A phenylalanine in a loop of the target, a DUF1364 domain-containing protein from Pseudomonadota, lay amid the largely polar and charged residues of the binding site. The binder was a nanobody (VHH) of 120 residues. None of the designs described here was made or assayed, and all structures and binding effects are predictions.

Target sequence: MAKIVCKKARNSARGEDCTFNILEVCNFNSETTVLCHLPDGAKGMGMKSCDLTSAAYGCSSCHDVVDGRVYDDKYQEHSEWYMRRAQTRTLRRMIVIGVVKFG

Starting binder sequence: DVQLVESGGGLVQPGGSLRLSCAASGFTFSTYYFGWFRQAPGKEREFIGSITSSGGRAFYAVSEKGRFTISRDNSKNTLYLQMNSLRPEDTAVYYCAARNPESDEFSSYWGQGTLVTVSS

Predicted starting complex, target first:
Amino acid sequence: MAKIVCKKARNSARGEDCTFNILEVCNFNSETTVLCHLPDGAKGMGMKSCDLTSAAYGCSSCHDVVDGRVYDDKYQEHSEWYMRRAQTRTLRRMIVIGVVKFG
Amino acid sequence: DVQLVESGGGLVQPGGSLRLSCAASGFTFSTYYFGWFRQAPGKEREFIGSITSSGGRAFYAVSEKGRFTISRDNSKNTLYLQMNSLRPEDTAVYYCAARNPESDEFSSYWGQGTLVTVSS
């Protein structure tokens, strides 16, 4: 399976809205947004943190929670929902801004 | 229909204080995060700070540490920005923005802005 790595996607994150929006965690500061790695099946493919199928735009506060540096009980209880939502939102945004194109 | 209207801008002397308001309508105010941003002529829009839907946490740009305070009054559907110790560099159009962290809708809502001029 080919790894989908995109420097353009990583560089696109600054200035974008956070897509996790974890309740009471998200700081709404788009200047801190990075392309966050999601823990999923891509781990077994030798991928780095910037595979588009396993990534999402996240602000610094949400990123700390997703990476496990900060504990948040709502995220822990609903992590798959937050991650799936963030992944979908990020892909849609990347299409809108031209990071991802079809055809 | 979501509407955000900023008010309270105007001319203020250096060292002075000003309180901006952002009145919100067309949605359930208490479910939204709010942020304050500003844009000086010829510059990119700059983050000032944000506040969570409960009002339990506020986040500020490092450059604004200690001078600005964000608050919200959910009973009045209004967001506030208290600005103290104003400097000429704070001259800009100030915007409020809203986002629902629980919505599947991928969008932010913006007001039209209110001008703040800090000048002698």

Residues are numbered sequentially along each chain, not by an antibody scheme. Each mutant was built from, and compared with, the best design so far.

## Mutant 1: Y33S

The binder's Tyr33, in CDR1, hydrogen-bonded to the target backbone at Ile22 and Glu24 and rested against Cys26. In the prediction, the Y33S mutant looked like a far worse binder than the starting design and was set aside. It could not be placed reliably on the target. Serine lacks the reach of tyrosine, and in this background the remaining contacts apparently could not compensate.

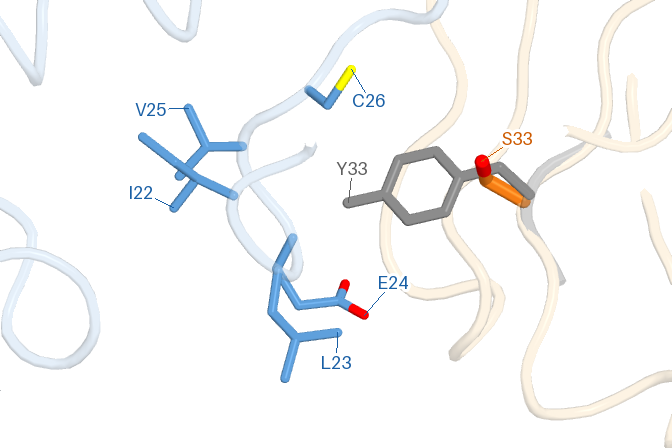
Y33S laid onto the earlier design's pose, with the old side chain in gray, the new one in orange and target residues Ile22 to Cys26 in blue. Here and below, any dashes link polar atoms that lie close in one sampled model; the discussion ignores those that don't recur across predictions.

## Mutant 2: R57Y

Arg57, in the binder's CDR2, only grazed the target's Glu24 and Val25. R57Y was predicted to make the nanobody bind much worse, and no dependable binding mode emerged. Such light contacts did not explain the loss, although a positive charge near the acidic Glu24 may have been useful.

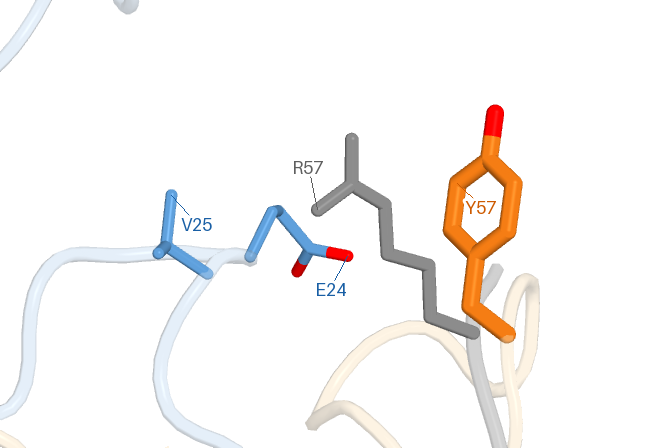
R57Y laid onto the earlier design's pose, beside target Glu24 and Val25.

## Mutant 3: T52R

Thr52 of CDR2 lay against the target's Glu24 and hydrogen-bonded to it. Swapping in T52R was expected to leave the nanobody a far weaker binder. Its placement became uncertain. Arginine can pair with glutamate, but its long side chain probably did not fit where a compact threonine already reached the target.

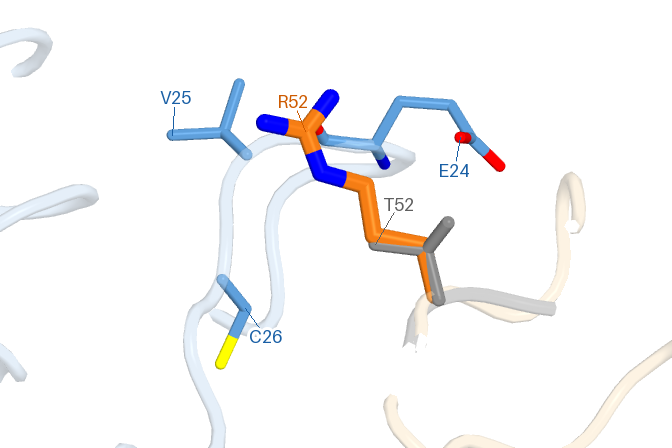
T52R superimposed on the earlier design's pose, with target Glu24, Val25 and Cys26.

## Mutant 4: R57G

R57G removed the CDR2 side chain that brushed the target's Glu24 and Val25. Modelled engagement of the target waned, though less than with tyrosine, and the complex had no trustworthy arrangement. Because both a large and a minimal replacement fared poorly, the lost charge seemed a likelier cause than size alone.

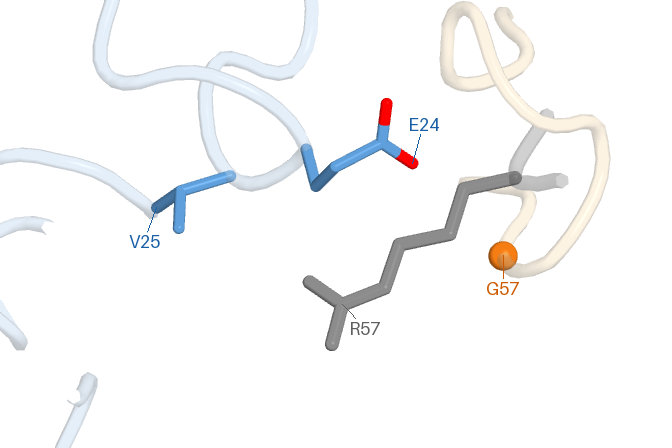
R57G beside target Glu24 and Val25.

## Mutant 5: F59E

The ring of Phe59, in CDR2, leaned on the target's Cys26 and Asn27. The computed effect of F59E on affinity was strongly detrimental. No new contacts could be assigned with confidence. Glutamate presumably took away a flat packing surface and introduced a charge that was costly to shield from water.

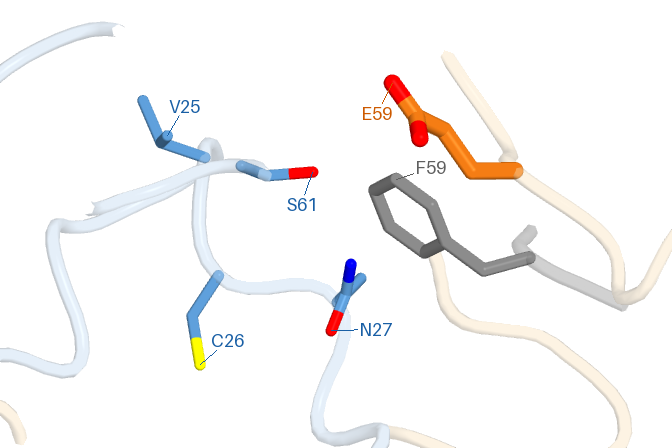
F59E with target Val25, Cys26, Asn27 and Ser61.

## Mutant 6: P101K

Pro101, in CDR3, touched the target's Asn21, and its backbone hydrogen-bonded to Arg85 in a target helix. The P101K mutant looked like a much poorer binder in the model than the starting design, which remained the best so far. No convincing complex was found. Lysine may have loosened a loop stiffened by proline, or brought positive charge too near Arg85.

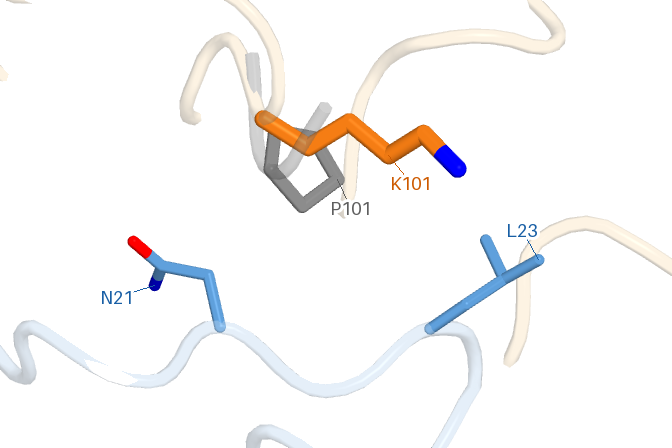
P101K with target Asn21 and Leu23.

## Mutant 7: S108T

Ser108 of CDR3 made only marginal contact with the target's Asp17 and Phe28. S108T was predicted to make the nanobody bind better, and it was carried forward.

Thr108 hydrogen-bonded to Asp17 and packed against Phe28. Elsewhere, the binder's Phe106 gained contact with Asp17, while its Phe59 lost contact with the target's Cys26. Threonine keeps the hydroxyl of serine and adds a methyl group, a combination that probably suited a position between a carboxylate and an aromatic ring.

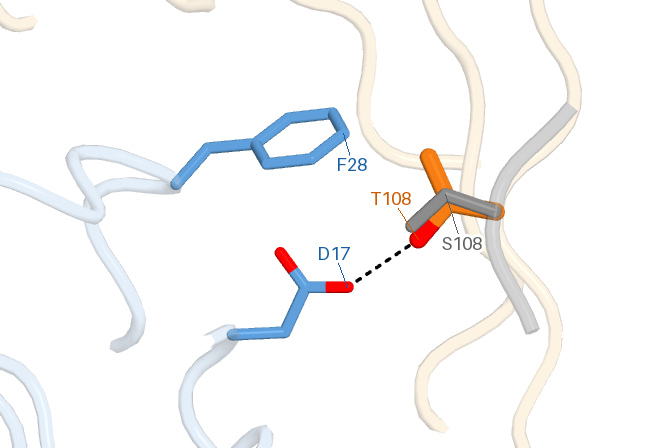
S108T with target Asp17 and Phe28.

## Mutant 8: S103A

In the S108T design, the backbone of CDR3 residue Ser103 hydrogen-bonded to the target's Arg85 and Arg89. Swapping in S103A left a weaker predicted binder. Ala103 kept only the bond to Arg89, and the binder's Phe106 lost contact with the target's Cys18. Alanine has the same backbone groups, so serine may have acted indirectly, by shaping the loop.

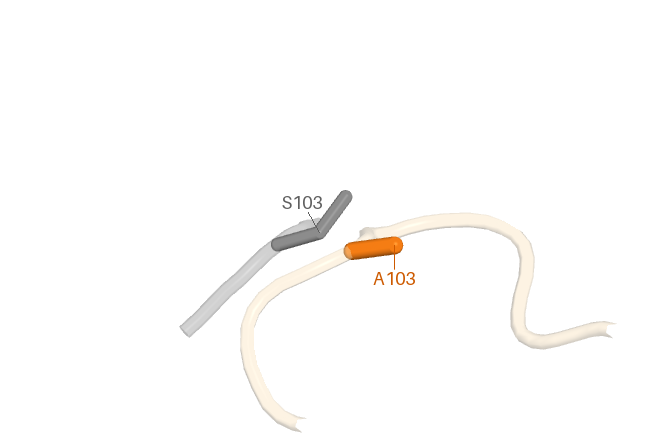
S103A, with no target residue close enough to be drawn.

## Mutant 9: T52R

T52R was next made in the S108T background, where Thr52 still packed against and hydrogen-bonded to the target's Glu24. Predicted engagement again fell sharply, with no reliable placement of the nanobody. The repeated result supported the inference that arginine was too bulky for this part of CDR2.

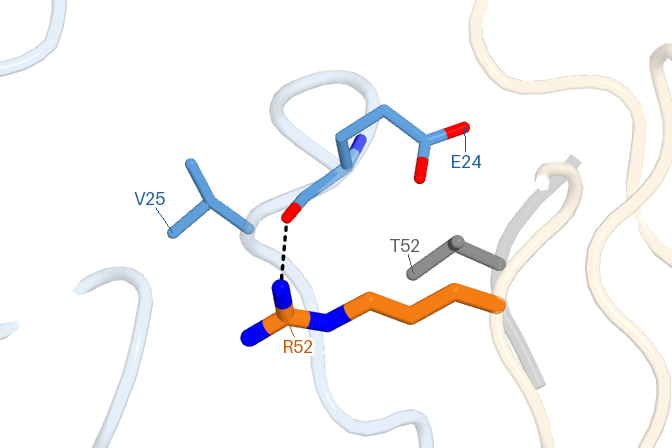
T52R beside target Glu24 and Val25.

## Mutant 10: S53A

Ser53 of CDR2 hydrogen-bonded through its backbone to the target's Glu24. Essentially no effect on affinity was expected from S53A, and it was not kept. Ala53 only skimmed Glu24, while the binder's Tyr33 exchanged its bonds to the target backbone at Ile22 and Glu24 for a bond to Asn21. That gain may have offset the losses.

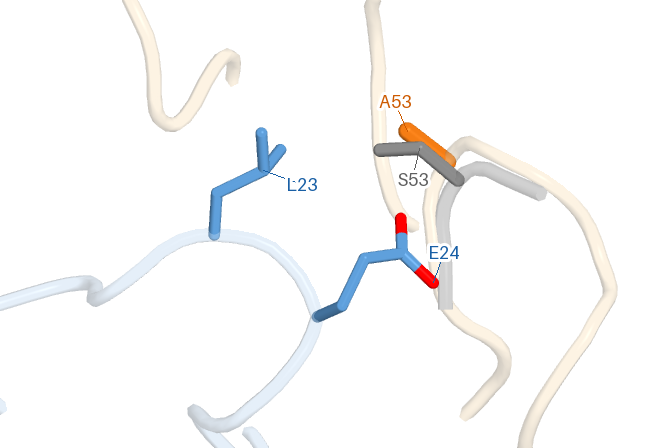
S53A with target Leu23 and Glu24.

## Mutant 11: S53Y

S53Y put an aromatic ring on the same CDR2 residue, whose backbone had bonded to the target's Glu24. In the model, this mutant looked like a worse binder than the best design so far. Tyr53 lay against the target's Leu23, but the bond to Glu24 was gone. Alanine had lost that bond without penalty, which pointed to bulk as the likely problem.

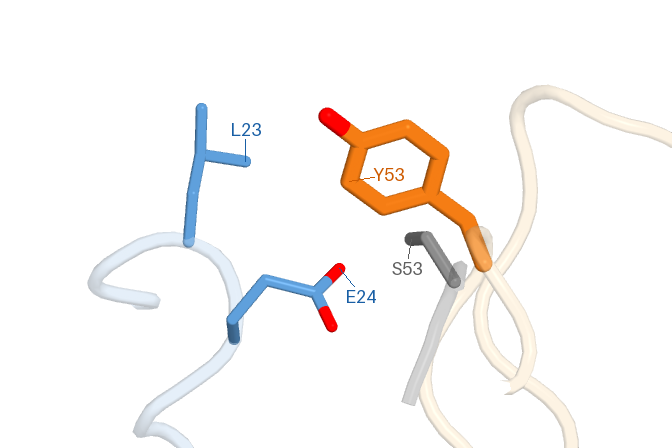
S53Y with target Leu23 and Glu24.

## Mutant 12: Y33S

Y33S was now made in the S108T background. Here Tyr33 of CDR1 hydrogen-bonded to the target backbone at Ile22, Glu24 and Val25 and touched Leu23, Cys26 and Phe28. The mutation was predicted to make the nanobody bind better, and Y33S+S108T became the best design so far.

Ser33 retained only the contact with Phe28. However, the binder's framework residue Phe37 now reached Phe28 too, its Ser53 gained a hydrogen bond to Glu24, and its Phe59 regained Cys26. The smaller residue may have let the target loop settle against these neighbors once Thr108 helped to hold it. The same mutation had been very damaging without Thr108, so its predicted effect depended on the background.

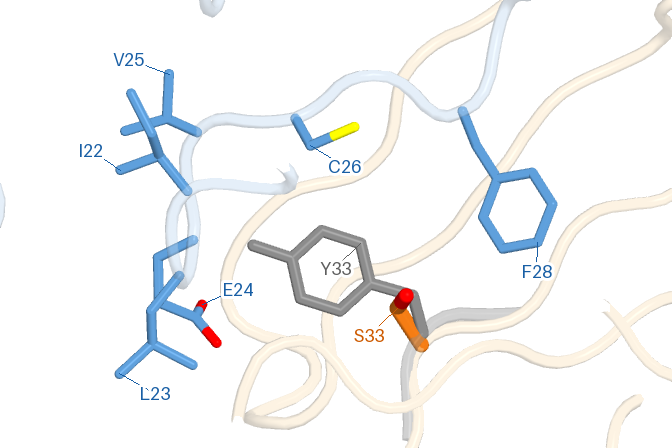
Y33S with target Ile22 to Cys26 and Phe28.

## Mutant 13: S50G

Ser50 of CDR2 hydrogen-bonded to the target backbone at Asn27 and sat against Phe28. Swapping in S50G was expected to leave a far weaker binder than Y33S+S108T. The model gave no credible binding mode. Glycine offers neither a hydroxyl nor side-chain packing, and its flexibility may have added to the cost.

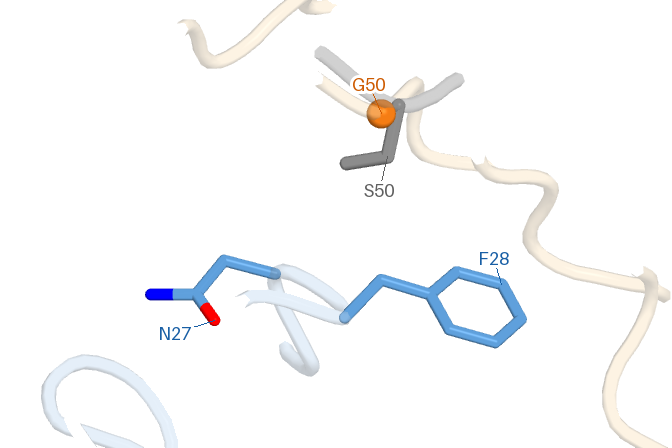
S50G with target Asn27 and Phe28.

## Mutant 14: R99I

Arg99, in CDR3, formed a salt bridge with the target's Asp17 and packed against both Asp17 and Phe28. Computed engagement by the R99I mutant waned greatly. Ile99 still touched Phe28 but no longer reached Asp17. The binder's Arg57 also lost a bond to the target backbone at Glu24, and its Phe59 parted from Cys26. Hydrophobic contact alone apparently could not replace the charge and length of arginine.

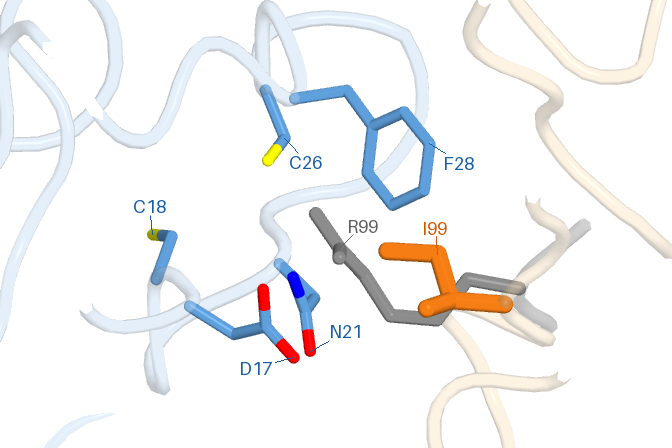
R99I with target Asp17, Cys18, Asn21, Cys26 and Phe28.

## Mutant 15: A98R

Ala98 of CDR3 lay just within reach of the target's Phe28. The predicted effect of A98R on affinity was severely detrimental, and the mutant could not be positioned with confidence. The faint original contact did not explain this, but a large charged residue may have disturbed the base of CDR3, where the binder's Ala97 and Arg99 both met Phe28.

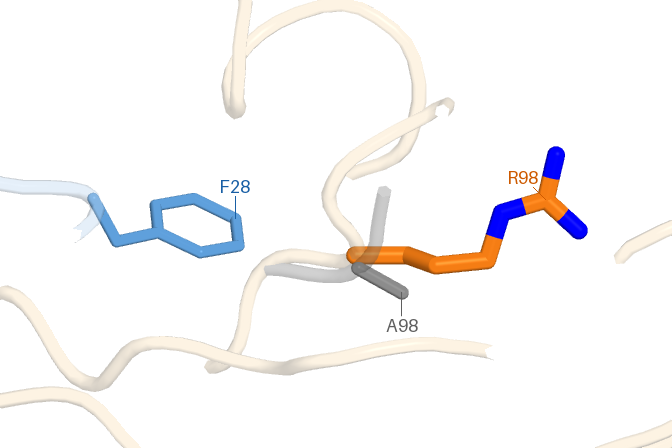
A98R laid onto the earlier design's pose, beside target Phe28.

## Mutant 16: G56S

Gly56, in CDR2, made glancing contact with the target's Glu24. The modelled G56S mutant looked like neither a better nor a worse binder than the best design so far, and it was not adopted. Ser56 did hydrogen-bond to Glu24, but that residue was already well supplied with CDR2 partners, so another probably added little.

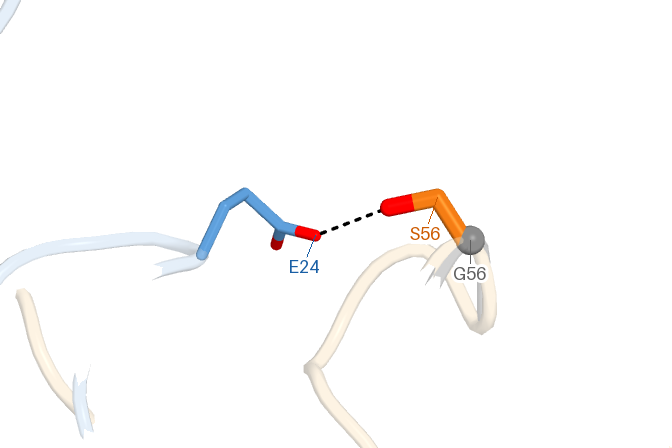
G56S beside target Glu24.

## Mutant 17: F59Y

F59Y added a hydroxyl to the CDR2 ring that rested on the target's Cys26 and Asn27. The nanobody was predicted to bind about as well as before, and Phe59 was retained. Tyr59 kept the contact with Asn27 and traded that with Cys26 for a hydrogen bond to the target backbone at Val25. The binder's Glu44 also gained a salt bridge to the target's Arg14, and its Arg99 touched the target's Asn21. Taken with F59E, this suggested that the ring was the useful feature.

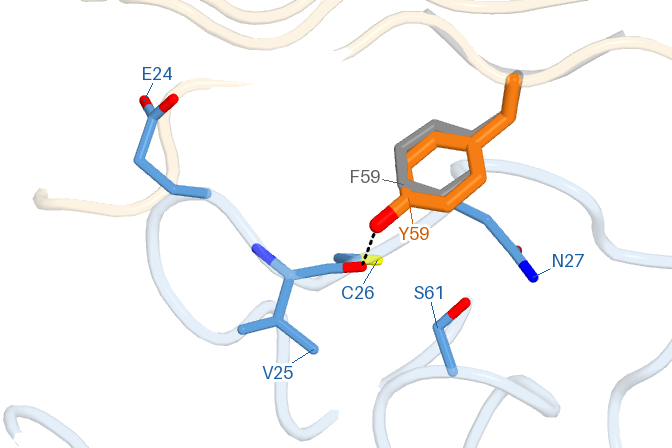
F59Y with target Glu24 to Asn27 and Ser61.

## Mutant 18: E102S

Glu102 of CDR3 lay against the target's Leu23. Swapping in E102S was expected to leave a roughly equally good binder, and the mutation was not carried forward. Ser102 only brushed the target's Leu23, Trp81 and Arg85. Contact between a charged side chain and a leucine had probably contributed little.

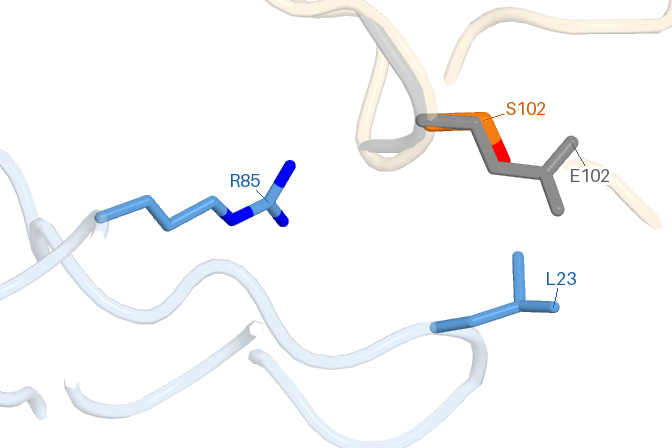
E102S with target Leu23 and Arg85.

## The best design and the target's preferences

The best design overall was Y33S+S108T. It was predicted to bind far better than the starting nanobody, although its modelled interface carried only moderate confidence.

Final binder sequence: DVQLVESGGGLVQPGGSLRLSCAASGFTFSTYSFGWFRQAPGKEREFIGSITSSGGRAFYAVSEKGRFTISRDNSKNTLYLQMNSLRPEDTAVYYCAARNPESDEFSTYWGQGTLVTVSS

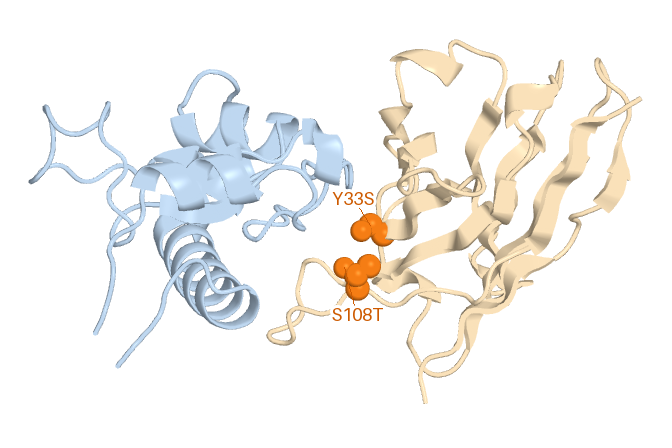
The whole final complex, with the target in pale blue, the binder in pale orange and the side chains changed by Y33S+S108T as orange spheres.

The predictions favored a binder that surrounded the target's Phe28 and satisfied the acidic Asp17 and Glu24. The binder's Ser33, Phe37, Phe47, Ser50, Ala97, Arg99 and Thr108 all met Phe28. At Asp17, the preferred partners were a long, positive side chain at binder position 99 and a threonine at 108. Along the target loop from Glu24 to Asn27, the models favored small hydroxyl-bearing residues at binder positions 50 and 52, arginine at 57 and an aromatic ring at 59. Pro101 and Ser103 were preferred where the CDR3 backbone met the target's Arg85 and Arg89.

The predictions argued against bulky replacements at binder positions 52, 53 and 98, against glutamate at 59 or lysine at 101, and against giving up Ser50, Arg57 or Arg99. New hydrogen bonds from positions 56 and 59 brought no computed gain. Serine was favored over tyrosine at position 33 only when Thr108 was already in place.